User: The target is the molecular chaperone Tir, and the binder is a nanobody. Both are numbered straight along the chain.
Target sequence: MITDAVQQFCQQYGLSGVSMEEGASLNLIIDSIGTLQLDHKAPHFLIGLSKKVENPYLLNARKILARAHFKEPRIKPLHAQLHDDILGFYFIFEEQEIDPSVLSNALDSLTELMSQVFESL
Starting nanobody: QVQLQESGGGSVQAGGSLKLSCAASGRTSGISVMGWFRQAPGQDREFVATITYGGMKIYADSVKGRFTISRDNAKNTGYLQMNSLKPEDTAVYYCAAFVKGSDPNALYDVYWGQGTQVTVSS

Predicted complex (target, then binder):
């Protein structure tokens, strides 16, 4: 169940009672790293990381997309978005793919990508 | 096996600040995560912030930019600095300590403090 996987993932950080039934979303602010977003819209599950960019006009879209593609060797599509001054990177999974290790690996990949983008600014 | 004592609660005007403290005693060497949760009347207990032994800090969206969690591992004490307080922050605040249990598949054993009242008046 998606809710069980998210609860196990969140519990390593001391969060309990998280419900991720269809239609639910969860935003967690991870200091220095960004905002983690989990969103359940059957048959898909989104996990993303977003962070405010002080000057979004300095972002290089081609460079960002090249890094996003490189960061997922198993060729799970990584989406990049810029809305106003918020840069976000997201994976969209099928519901049946989700377990605690998939969520942890996704967060690690998103965190590394975001860090590399901000280091290049 | 872990006992938690909160302090620092009280009443403040909107826009004010408070700093909560949580002193842990007992078998404190196993505390992996310390956290703060809150419960307003008629609502479920809600996550506020957690901090791992290594210093990773996680916040609820509702307190972004206003609250800062910290811990002093040598003193086994956690802190929550609350700035720019709003009336909707009014709640009983509970400290929690998360200690790895003996079952390798089990989640943490969780220990709770008794809670400290925070009241923010407009």
């Amino acid at each position: 169940m998606i809710t069980d996987a998210v609860q196990q993932f969140c519990q390593q950080y001391g969060l309990s009672g998280v419900s991720m039934e269809e239609g639910a979303s969860l935003n967690l602010i991870i200091d220095s790293i960004g905002t983690l977003q989990l969103d359940h819209k059957a048959p898909h599950f989104l996990i993303g990381l977003s962070k405010k960019v002080e000057n979004p006009y300095l972002l290089n879209a081609r460079k960002i997309l090249a890094r996003a593609h490189f960061k997922e060797p198993r060729i799970k599509p990584l989406h990049a978005q810029l809305h106003d001054d918020i840069l976000g990177f997201y994976f969209i999974f099928e519901e049946q793919e989700i377990d605690p290790s998939v969520l942890s690996n996704a967060l690690d990949s998103l965190t590394e990508l975001m860090s590399q983008v901000f280091e290049s600014l | 096996q872990v006992q938690l004592q909160e302090s620092g609660g009280g009443s403040v005007q909107a826009g004010g600040s408070l700093k909560l403290s949580c002193a842990a005693s007992g078998r404190t060497s196993g505390i992996s995560v310390m956290g703060w949760f809150r419960q307003a009347p008629g609502q479920d207990r809600e996550f506020v912030a957690t901090i791992t032994y290594g210093g990773m800090k996680i916040y609820a969206d509702s307190v972004k930019g206003r609250f800062t969690i910290s811990r002093d591992n040598a003193k086994n004490t956690g802190y929550l600095q609350m700035n720019s307080l709003k009336p909707e922050d009014t709640a009983v605040y509970y400290c929690a300590a998360f200690v790895k249990g003996s079952d390798p598949n089990a989640l943490y054993d969780v220990y709770w403090g008794q809670g400290t009242q925070v009241t923010v008046s407009s």
Every structure here is computed, and every verdict on binding is a prediction drawn from a modelled interface, not a measurement. The first mutation is phenylalanine in place of Tyr108, in CDR3, where the tyrosine packs against the target's Gln12. Is its predicted effect on affinity positive, negative or null?

Expert: Negative, and by a wide margin, so the parent sequence stays as it is. The model finds no trustworthy placement for the variant, so there are no new contacts to read. The only chemical loss is the ring's hydroxyl, which makes no listed contact with the target. The contacts therefore don't explain why the predicted drop is so large.

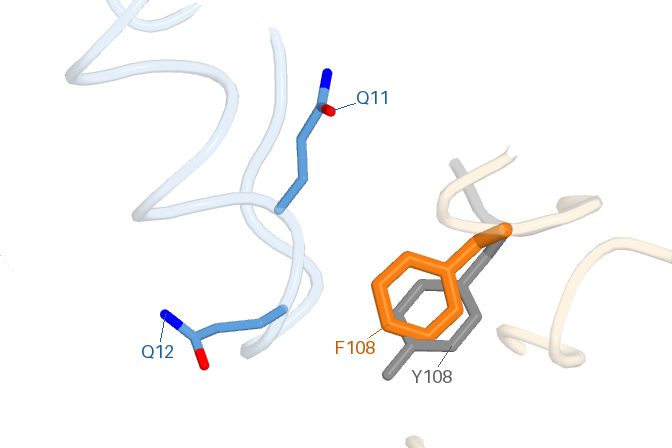
Phenylalanine (orange) in place of the binder's Tyr108 (gray), laid onto the earlier pose beside the target's Gln11 and Gln12 (blue). The close-ups each come from a single predicted structure, whose polar contacts are dashed; the discussion ignores those that don't recur across predictions.

User: Next is alanine in place of Tyr59, at the end of CDR2. The tyrosine's backbone pairs with the backbone of the target's Ile29, and its side chain lies against Asp31. How does the variant stack up against the parent sequence on predicted binding?

Expert: Far behind it, so the tyrosine stays. No reliable arrangement of the complex emerges. Alanine still has a backbone to offer Ile29, but its side chain is too short to cover Asp31. Losing that cover is the likely reason.

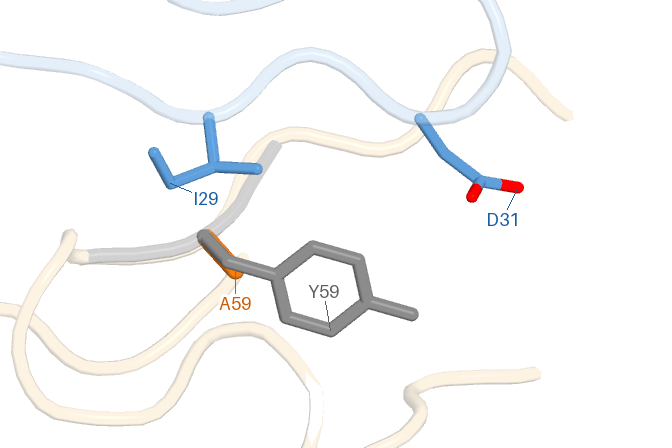
Alanine in place of the binder's Tyr59, laid onto the earlier pose near the target's Ile29 and Asp31.

User: Now phenylalanine in place of Ile58, also in CDR2. The isoleucine packs on the target's Tyr13 and Leu28. Characterise the predicted effect on binding.

Expert: Favourable: binding is predicted to improve, and Phe58 joins the parent sequence. The new ring packs on Tyr13 and Ile30, though the Leu28 contact drops out. Nearby, Val33 now meets Gly14, Thr52 meets Tyr13, and Met56 meets Ile30. A plausible reason is that a larger, aromatic side chain covers more of this greasy patch than isoleucine does.

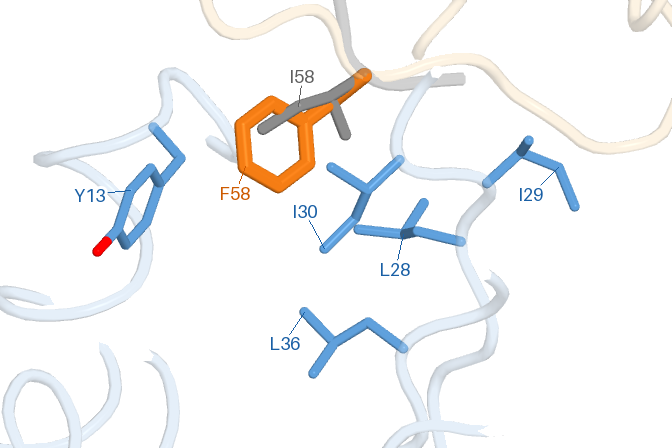
Phenylalanine in place of the binder's Ile58, among the target's Tyr13, Leu28, Ile29, Ile30 and Leu36.

User: This round has three mutations: histidine in place of Val33 in CDR1, serine in place of Thr50 in CDR2, and threonine in place of Lys100 in CDR3. Val33 packs on the target's Tyr13 and Gly14. Thr50's side chain hydrogen-bonds to the backbone of Tyr13 and rests on Gly14. Lys100 only grazes Gln8. Does the trio confer improved recognition, as predicted?

Expert: No, predicted recognition worsens greatly, and all three are dropped. The model can't place this variant with any confidence. Because the mutations arrive together, this round can't say which of them does the harm.

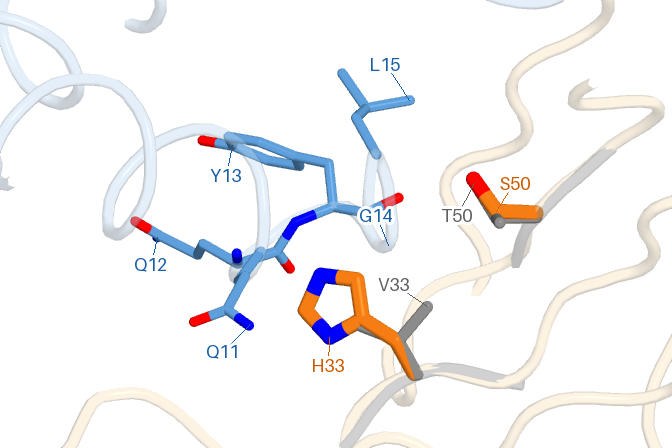
Histidine in place of the binder's Val33 and serine in place of Thr50, laid onto the earlier pose near the target's Gln11, Gln12, Tyr13, Gly14 and Leu15.

User: Back to Tyr108, this time with tryptophan in its place. In the current parent sequence, the tyrosine's backbone hydrogen-bonds to the target's Gln11, and its side chain packs on Gln11 and Gln12. Is the predicted effect on affinity positive, negative or null?

Expert: Negative, though less severe than with phenylalanine, and Tyr108 is kept. Tryptophan packs on Gln12, and its side chain hydrogen-bonds to the backbone of Gln11. Phe47 picks up Val18, Lys57 picks up Asp31, and Leu107 picks up Gln12. In exchange, Val33 leaves Gly14, Thr52 leaves Tyr13, and Phe98 leaves Gln11. The bulkier side chain probably fits only by disturbing its neighbours.

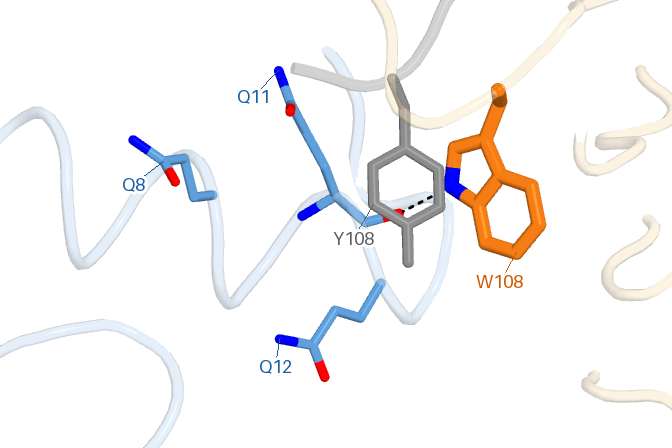
Tryptophan in place of the binder's Tyr108, beside the target's Gln8, Gln11 and Gln12.

User: Then tyrosine in place of Thr52, in CDR2, where the threonine packs on the target's Tyr13. How does it stack up against the parent sequence on predicted binding?

Expert: Far behind it, so Thr52 stays. No dependable pose comes out of the model. Tyrosine is much larger than threonine, and the likeliest reading is that this spot has no room for the extra bulk.

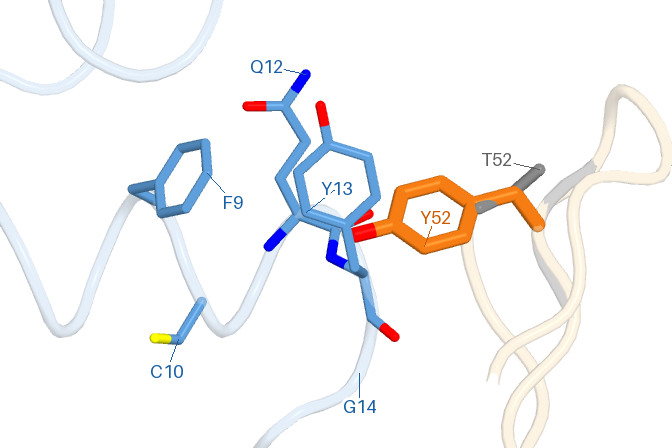
Tyrosine in place of the binder's Thr52, laid onto the earlier pose near the target's Phe9, Cys10, Gln12, Tyr13 and Gly14.

User: Valine in place of Thr50 comes next. The threonine's side chain hydrogen-bonds to the backbone of the target's Tyr13 and packs on Gly14. Characterise the predicted effect on binding.

Expert: Unfavourable: predicted binding suffers badly, and the threonine remains. The modelled complex is too uncertain to yield contacts. Valine is close to threonine in size but has no hydroxyl, so the missing hydrogen bond to Tyr13 is the probable cause.

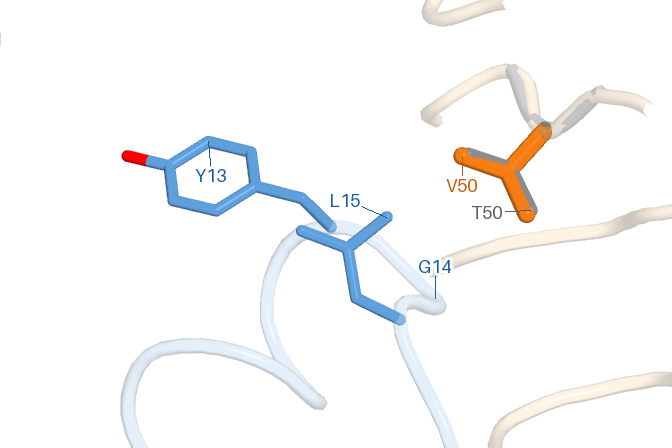
Valine in place of the binder's Thr50, laid onto the earlier pose near the target's Tyr13, Gly14 and Leu15.

User: What about serine in place of Thr50, on its own? The contacts at stake are the same: the hydrogen bond to the backbone of the target's Tyr13, and the packing on Gly14. Does it confer improved recognition, as predicted?

Expert: Yes, recognition is predicted to improve, and Ser50 enters the parent sequence. The serine keeps the hydrogen bond to Tyr13 but gives up its own packing on Gly14. Around it, Phe47 gains Gly14, Phe58 gains Leu28, and Phe98 gains Leu15, while Val33, Thr52 and Met56 lose Tyr13. Serine keeps the hydroxyl and sheds a methyl group, which may let the neighbours settle differently. It also suggests that serine was not the main problem in the earlier trio.

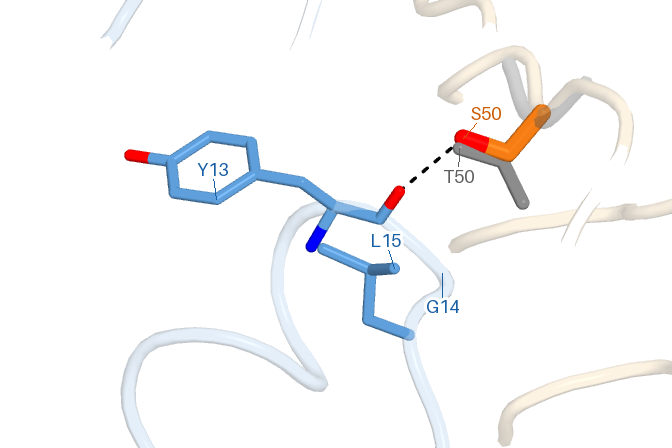
Serine in place of the binder's Thr50, near the target's Tyr13, Gly14 and Leu15.

User: Lysine in place of Tyr59, then. The tyrosine pairs backbone to backbone with the target's Ile29 and packs on Asp31. Is the predicted effect on affinity positive, negative or null?

Expert: Null: the prediction is about level, so the parent sequence keeps its tyrosine. The lysine holds the backbone pairing, packs on Ile29 and forms a salt bridge with Asp31. Lys57 also gains packing on Asp31, while Phe58 loses Leu28. The likely reading is that a positive charge facing a negative one makes up for the lost ring.

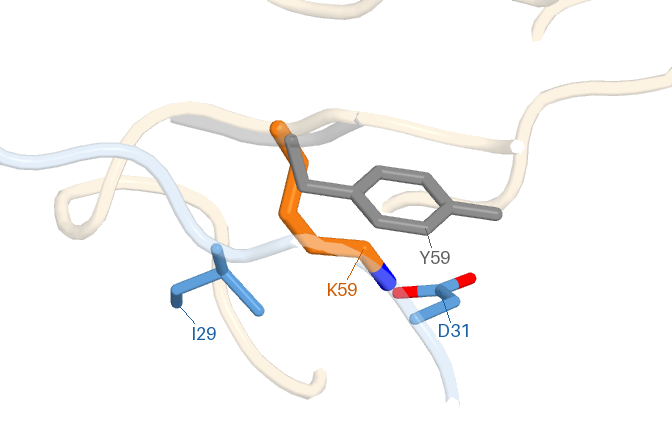
Lysine in place of the binder's Tyr59, near the target's Ile29 and Asp31.

User: Three CDR3 mutations now come together: glutamine in place of Asn105, leucine in place of Ala106, and valine in place of Tyr108. Asn105's backbone hydrogen-bonds to the target's Gln8, which Ala106 just grazes. Tyr108's backbone bonds to Gln11, and its ring packs on Gln11 and Gln12. How does the variant stack up against the parent sequence on predicted binding?

Expert: Behind it, and none of the three is kept. Both backbone hydrogen bonds disappear. Gln105 only skims Gln8, Leu106 only skims Gln11, and Val108 packs on Gln11 alone. Leu107 loses Gln7 and Gln11, and Phe98 loses Leu15, against one gain, Val33 on Tyr13. The loop's weaker grip fits the result, but the blame can't be divided among the three.

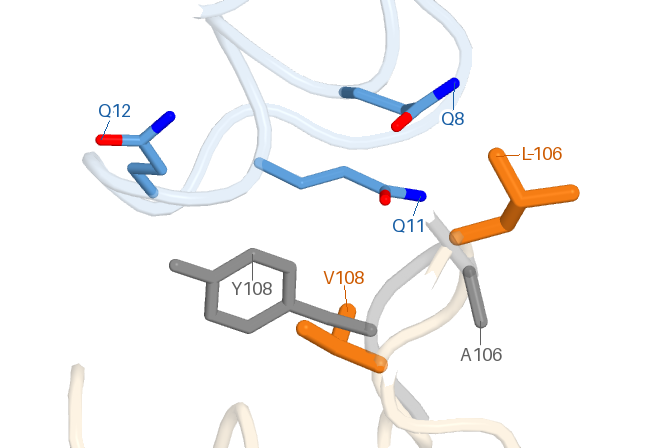
Valine in place of the binder's Tyr108 and leucine in place of Ala106, near the target's Gln8, Gln11 and Gln12.

User: Take glycine in place of Ala106 alone. The alanine has only a marginal contact with the target's Gln8. Characterise the predicted effect on binding.

Expert: Neutral: predicted binding is essentially unaltered, and the parent sequence keeps its alanine. The glycine has the same marginal contact with Gln8, and Trp112 gains packing on Ser16. A side chain that does so little at the interface probably has little to lose.

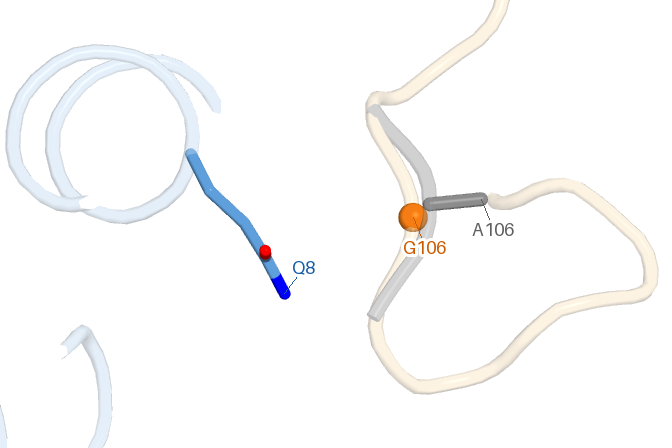
Glycine in place of the binder's Ala106, near the target's Gln8.

User: Next, valine in place of Phe58. The phenylalanine now packs on the target's Tyr13, Leu28 and Ile30. Does this confer improved recognition, as predicted?

Expert: No, recognition is predicted to worsen greatly, so Phe58 stays. The model gives no pose worth trusting. Valine is greasy but much smaller and has no ring, so it probably leaves part of this patch uncovered.

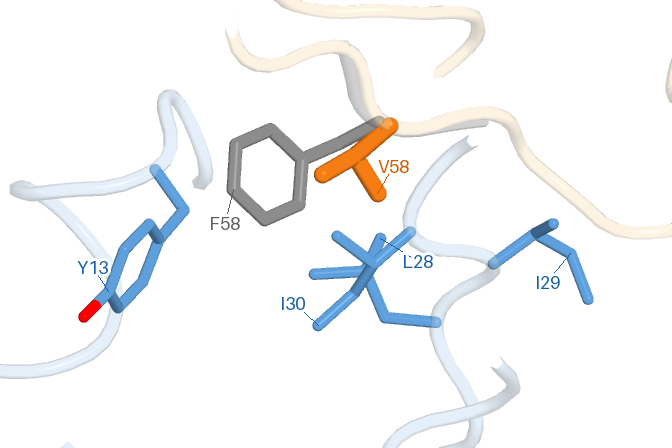
Valine in place of the binder's Phe58, laid onto the earlier pose among the target's Tyr13, Leu28, Ile29 and Ile30.

User: Now valine in place of Phe98, in CDR3, where the phenylalanine packs on the target's Gln11, Gly14, Leu15 and Ser16. Is the predicted effect on affinity positive, negative or null?

Expert: Negative, and Phe98 is retained. Valine only brushes Gln11 and Gly14. Val33 and Met56 pick up Tyr13, and Ser50 picks up Gly14, but Phe47 loses Gly14, Phe58 loses Leu28, and Leu107 loses Gln7. Valine is likely too small to span the surface that the ring covers.

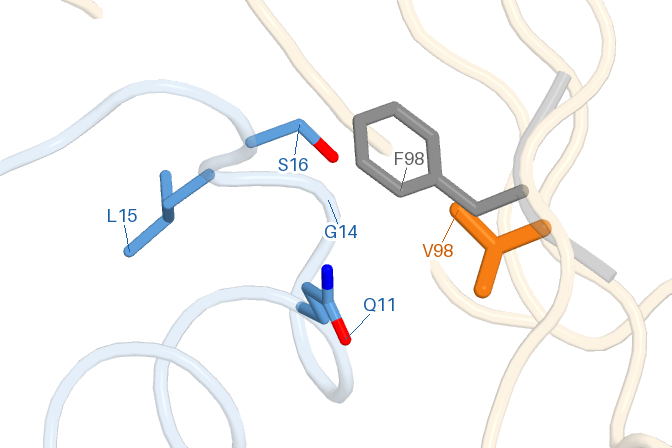
Valine in place of the binder's Phe98, near the target's Gln11, Gly14, Leu15 and Ser16.

User: Another set of three: tyrosine in place of Lys57, leucine in place of Tyr59, and aspartate in place of Tyr108. Lys57 pairs backbone to backbone with the target's Asp31. Tyr59 does the same with Ile29 and packs on Asp31. Tyr108 bonds to Gln11 through its backbone and packs on Gln11 and Gln12. How does the variant stack up against the parent sequence on predicted binding?

Expert: Far behind it, and the whole set is discarded. No credible arrangement is found. The set alters both the CDR2 edge and the CDR3 contact with the glutamines, so the failure can't be traced to any one mutation.

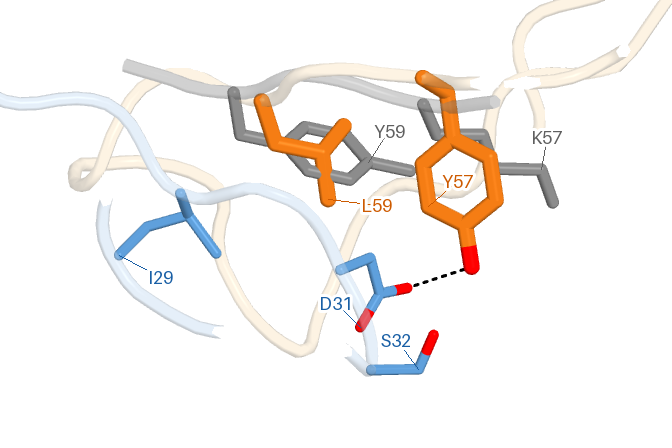
Tyrosine in place of the binder's Lys57 and leucine in place of Tyr59, near the target's Ile29, Asp31 and Ser32.

User: Leucine in place of Phe58, then, with the target's Tyr13, Leu28 and Ile30 again the residues at stake. Characterise the predicted effect on binding.

Expert: Unfavourable: predicted binding suffers severely, and the phenylalanine holds its place. Once more the model can't settle the complex. Leucine is bigger than valine and still greasy, yet it fares no better in kind, which hints that the aromatic ring itself matters here.

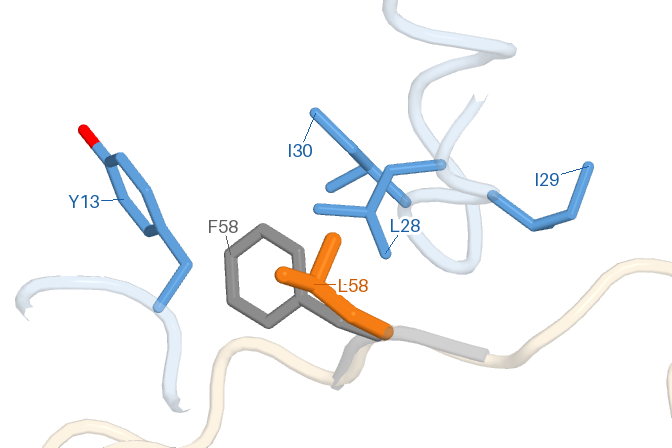
Leucine in place of the binder's Phe58, laid onto the earlier pose among the target's Tyr13, Leu28, Ile29 and Ile30.

User: This round puts histidine in place of Ser50, isoleucine in place of Lys57, and proline in place of Tyr108. Ser50's side chain bonds to the backbone of the target's Tyr13, and Lys57 pairs with Asp31 through its backbone. Tyr108 has its backbone bond to Gln11 and its packing on Gln11 and Gln12. Does the set confer improved recognition, as predicted?

Expert: No, predicted recognition worsens by a large margin, and the parent sequence is unchanged. The variant has no reliable pose. Proline has no backbone N-H to give, which could hurt at position 108, but with three changes at once that remains only a possibility.

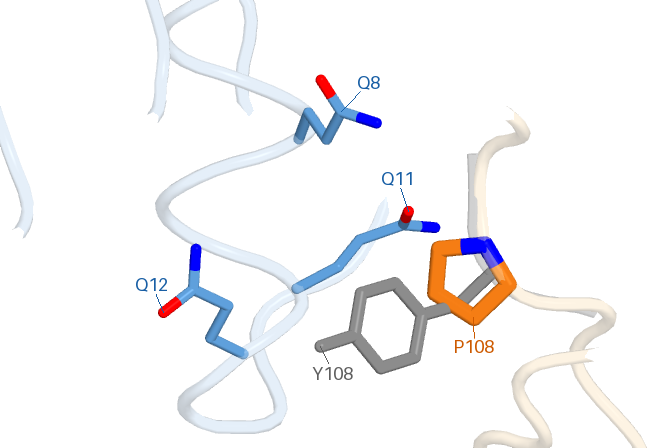
Proline in place of the binder's Tyr108, laid onto the earlier pose near the target's Gln8, Gln11 and Gln12.

User: Lysine in place of Phe98 follows. The ring packs on the target's Gln11, Gly14, Leu15 and Ser16. Is the predicted effect on affinity positive, negative or null?

Expert: Negative, and strongly so; Phe98 stays. The lysine keeps only Gln11. Val33 and Met56 gain Tyr13, but Phe47 loses Gly14, Phe58 loses Leu28, and Leu107 loses Gln11. A flexible, charged chain is probably a poor substitute for a ring on this surface, and no salt bridge appears to repay it.

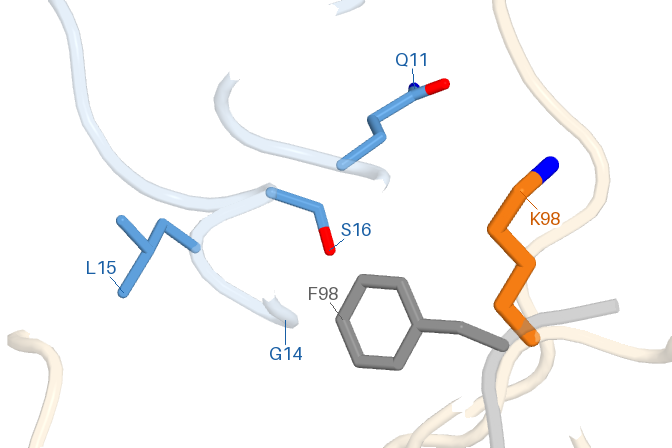
Lysine in place of the binder's Phe98, near the target's Gln11, Gly14, Leu15 and Ser16.

User: One more set: lysine in place of Tyr59, tyrosine in place of Phe98, and glycine in place of Ala106. Tyr59 pairs with the backbone of the target's Ile29 and packs on Asp31. Phe98 covers Gln11, Gly14, Leu15 and Ser16, and Ala106 grazes Gln8. How does the variant stack up against the parent sequence on predicted binding?

Expert: Ahead of it, and all three are carried forward. Lys59 keeps the backbone pairing, packs on Ile29 and forms the salt bridge with Asp31. Tyr98 packs on Gln11, Gly14 and Ser16 and adds a hydrogen bond to Ser16. Gly106 still grazes Gln8. Val33 and Met56 gain Tyr13, and Ser50 gains Gly14, while Phe47 loses Gly14 and Phe58 loses Leu28. Lysine and glycine were each about level alone, so the tyrosine is the likelier source of the gain, though it is never tested by itself.

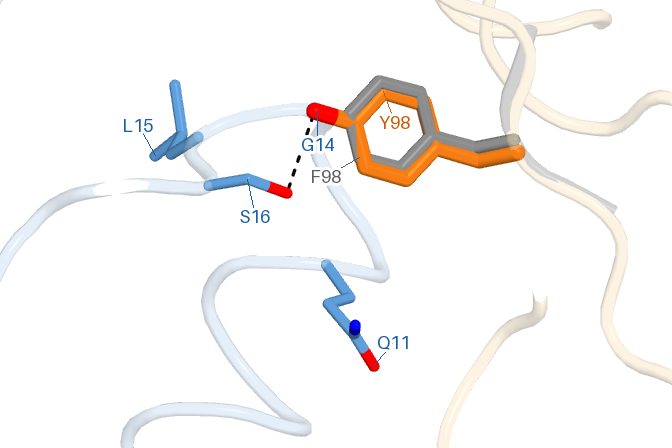
Tyrosine in place of the binder's Phe98, near the target's Gln11, Gly14, Leu15 and Ser16.

User: Which design is best overall, and what does this target want from a binder?

Expert: The best is the product of that last round, predicted to bind far better than the starting nanobody. It carries Ser50, Phe58, Lys59, Tyr98 and Gly106.
Final nanobody: QVQLQESGGGSVQAGGSLKLSCAASGRTSGISVMGWFRQAPGQDREFVASITYGGMKFKADSVKGRFTISRDNAKNTGYLQMNSLKPEDTAVYYCAAYVKGSDPNGLYDVYWGQGTQVTVSS

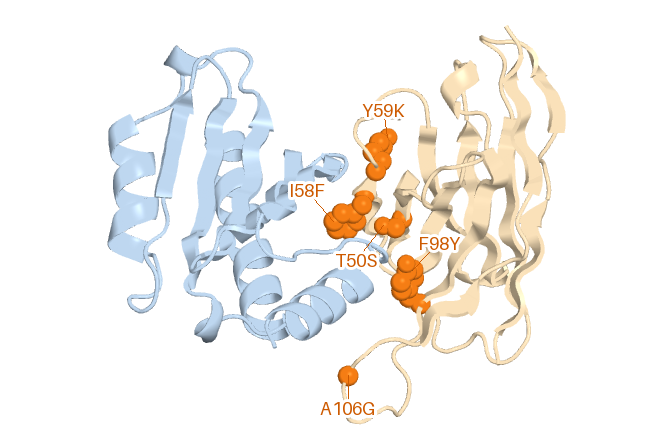
The whole final complex, with the target in pale blue, the binder in pale orange, and the side chains that differ from the start as orange spheres.

The predictions favor a binder that centres on the target's Tyr13 and the residues around it. Position 50 needs a small side chain with a hydroxyl to bond to the backbone of Tyr13: serine beats threonine, and valine fails. Position 58 wants phenylalanine against Tyr13 and the nearby greasy residues. Isoleucine is weaker there, and valine and leucine do badly.

Position 98 favors an aromatic ring over Gln11, Gly14 and Ser16. Valine and lysine both lose out, and tyrosine looks best, with the caveat that it came in company. Position 59 should reach Asp31 while its backbone pairs with Ile29. Tyrosine and lysine serve about equally, and alanine is too short.

Tyr108 is best left alone. Phenylalanine and tryptophan both hurt, and every set that replaced it failed, although the contacts don't fully explain why. Position 52 should not take a tyrosine. Position 106 tolerates glycine and matters little. Val33 and Lys57 keep useful contacts with Tyr13 and Asp31, but they were changed only in sets, so what else they might accept remains open.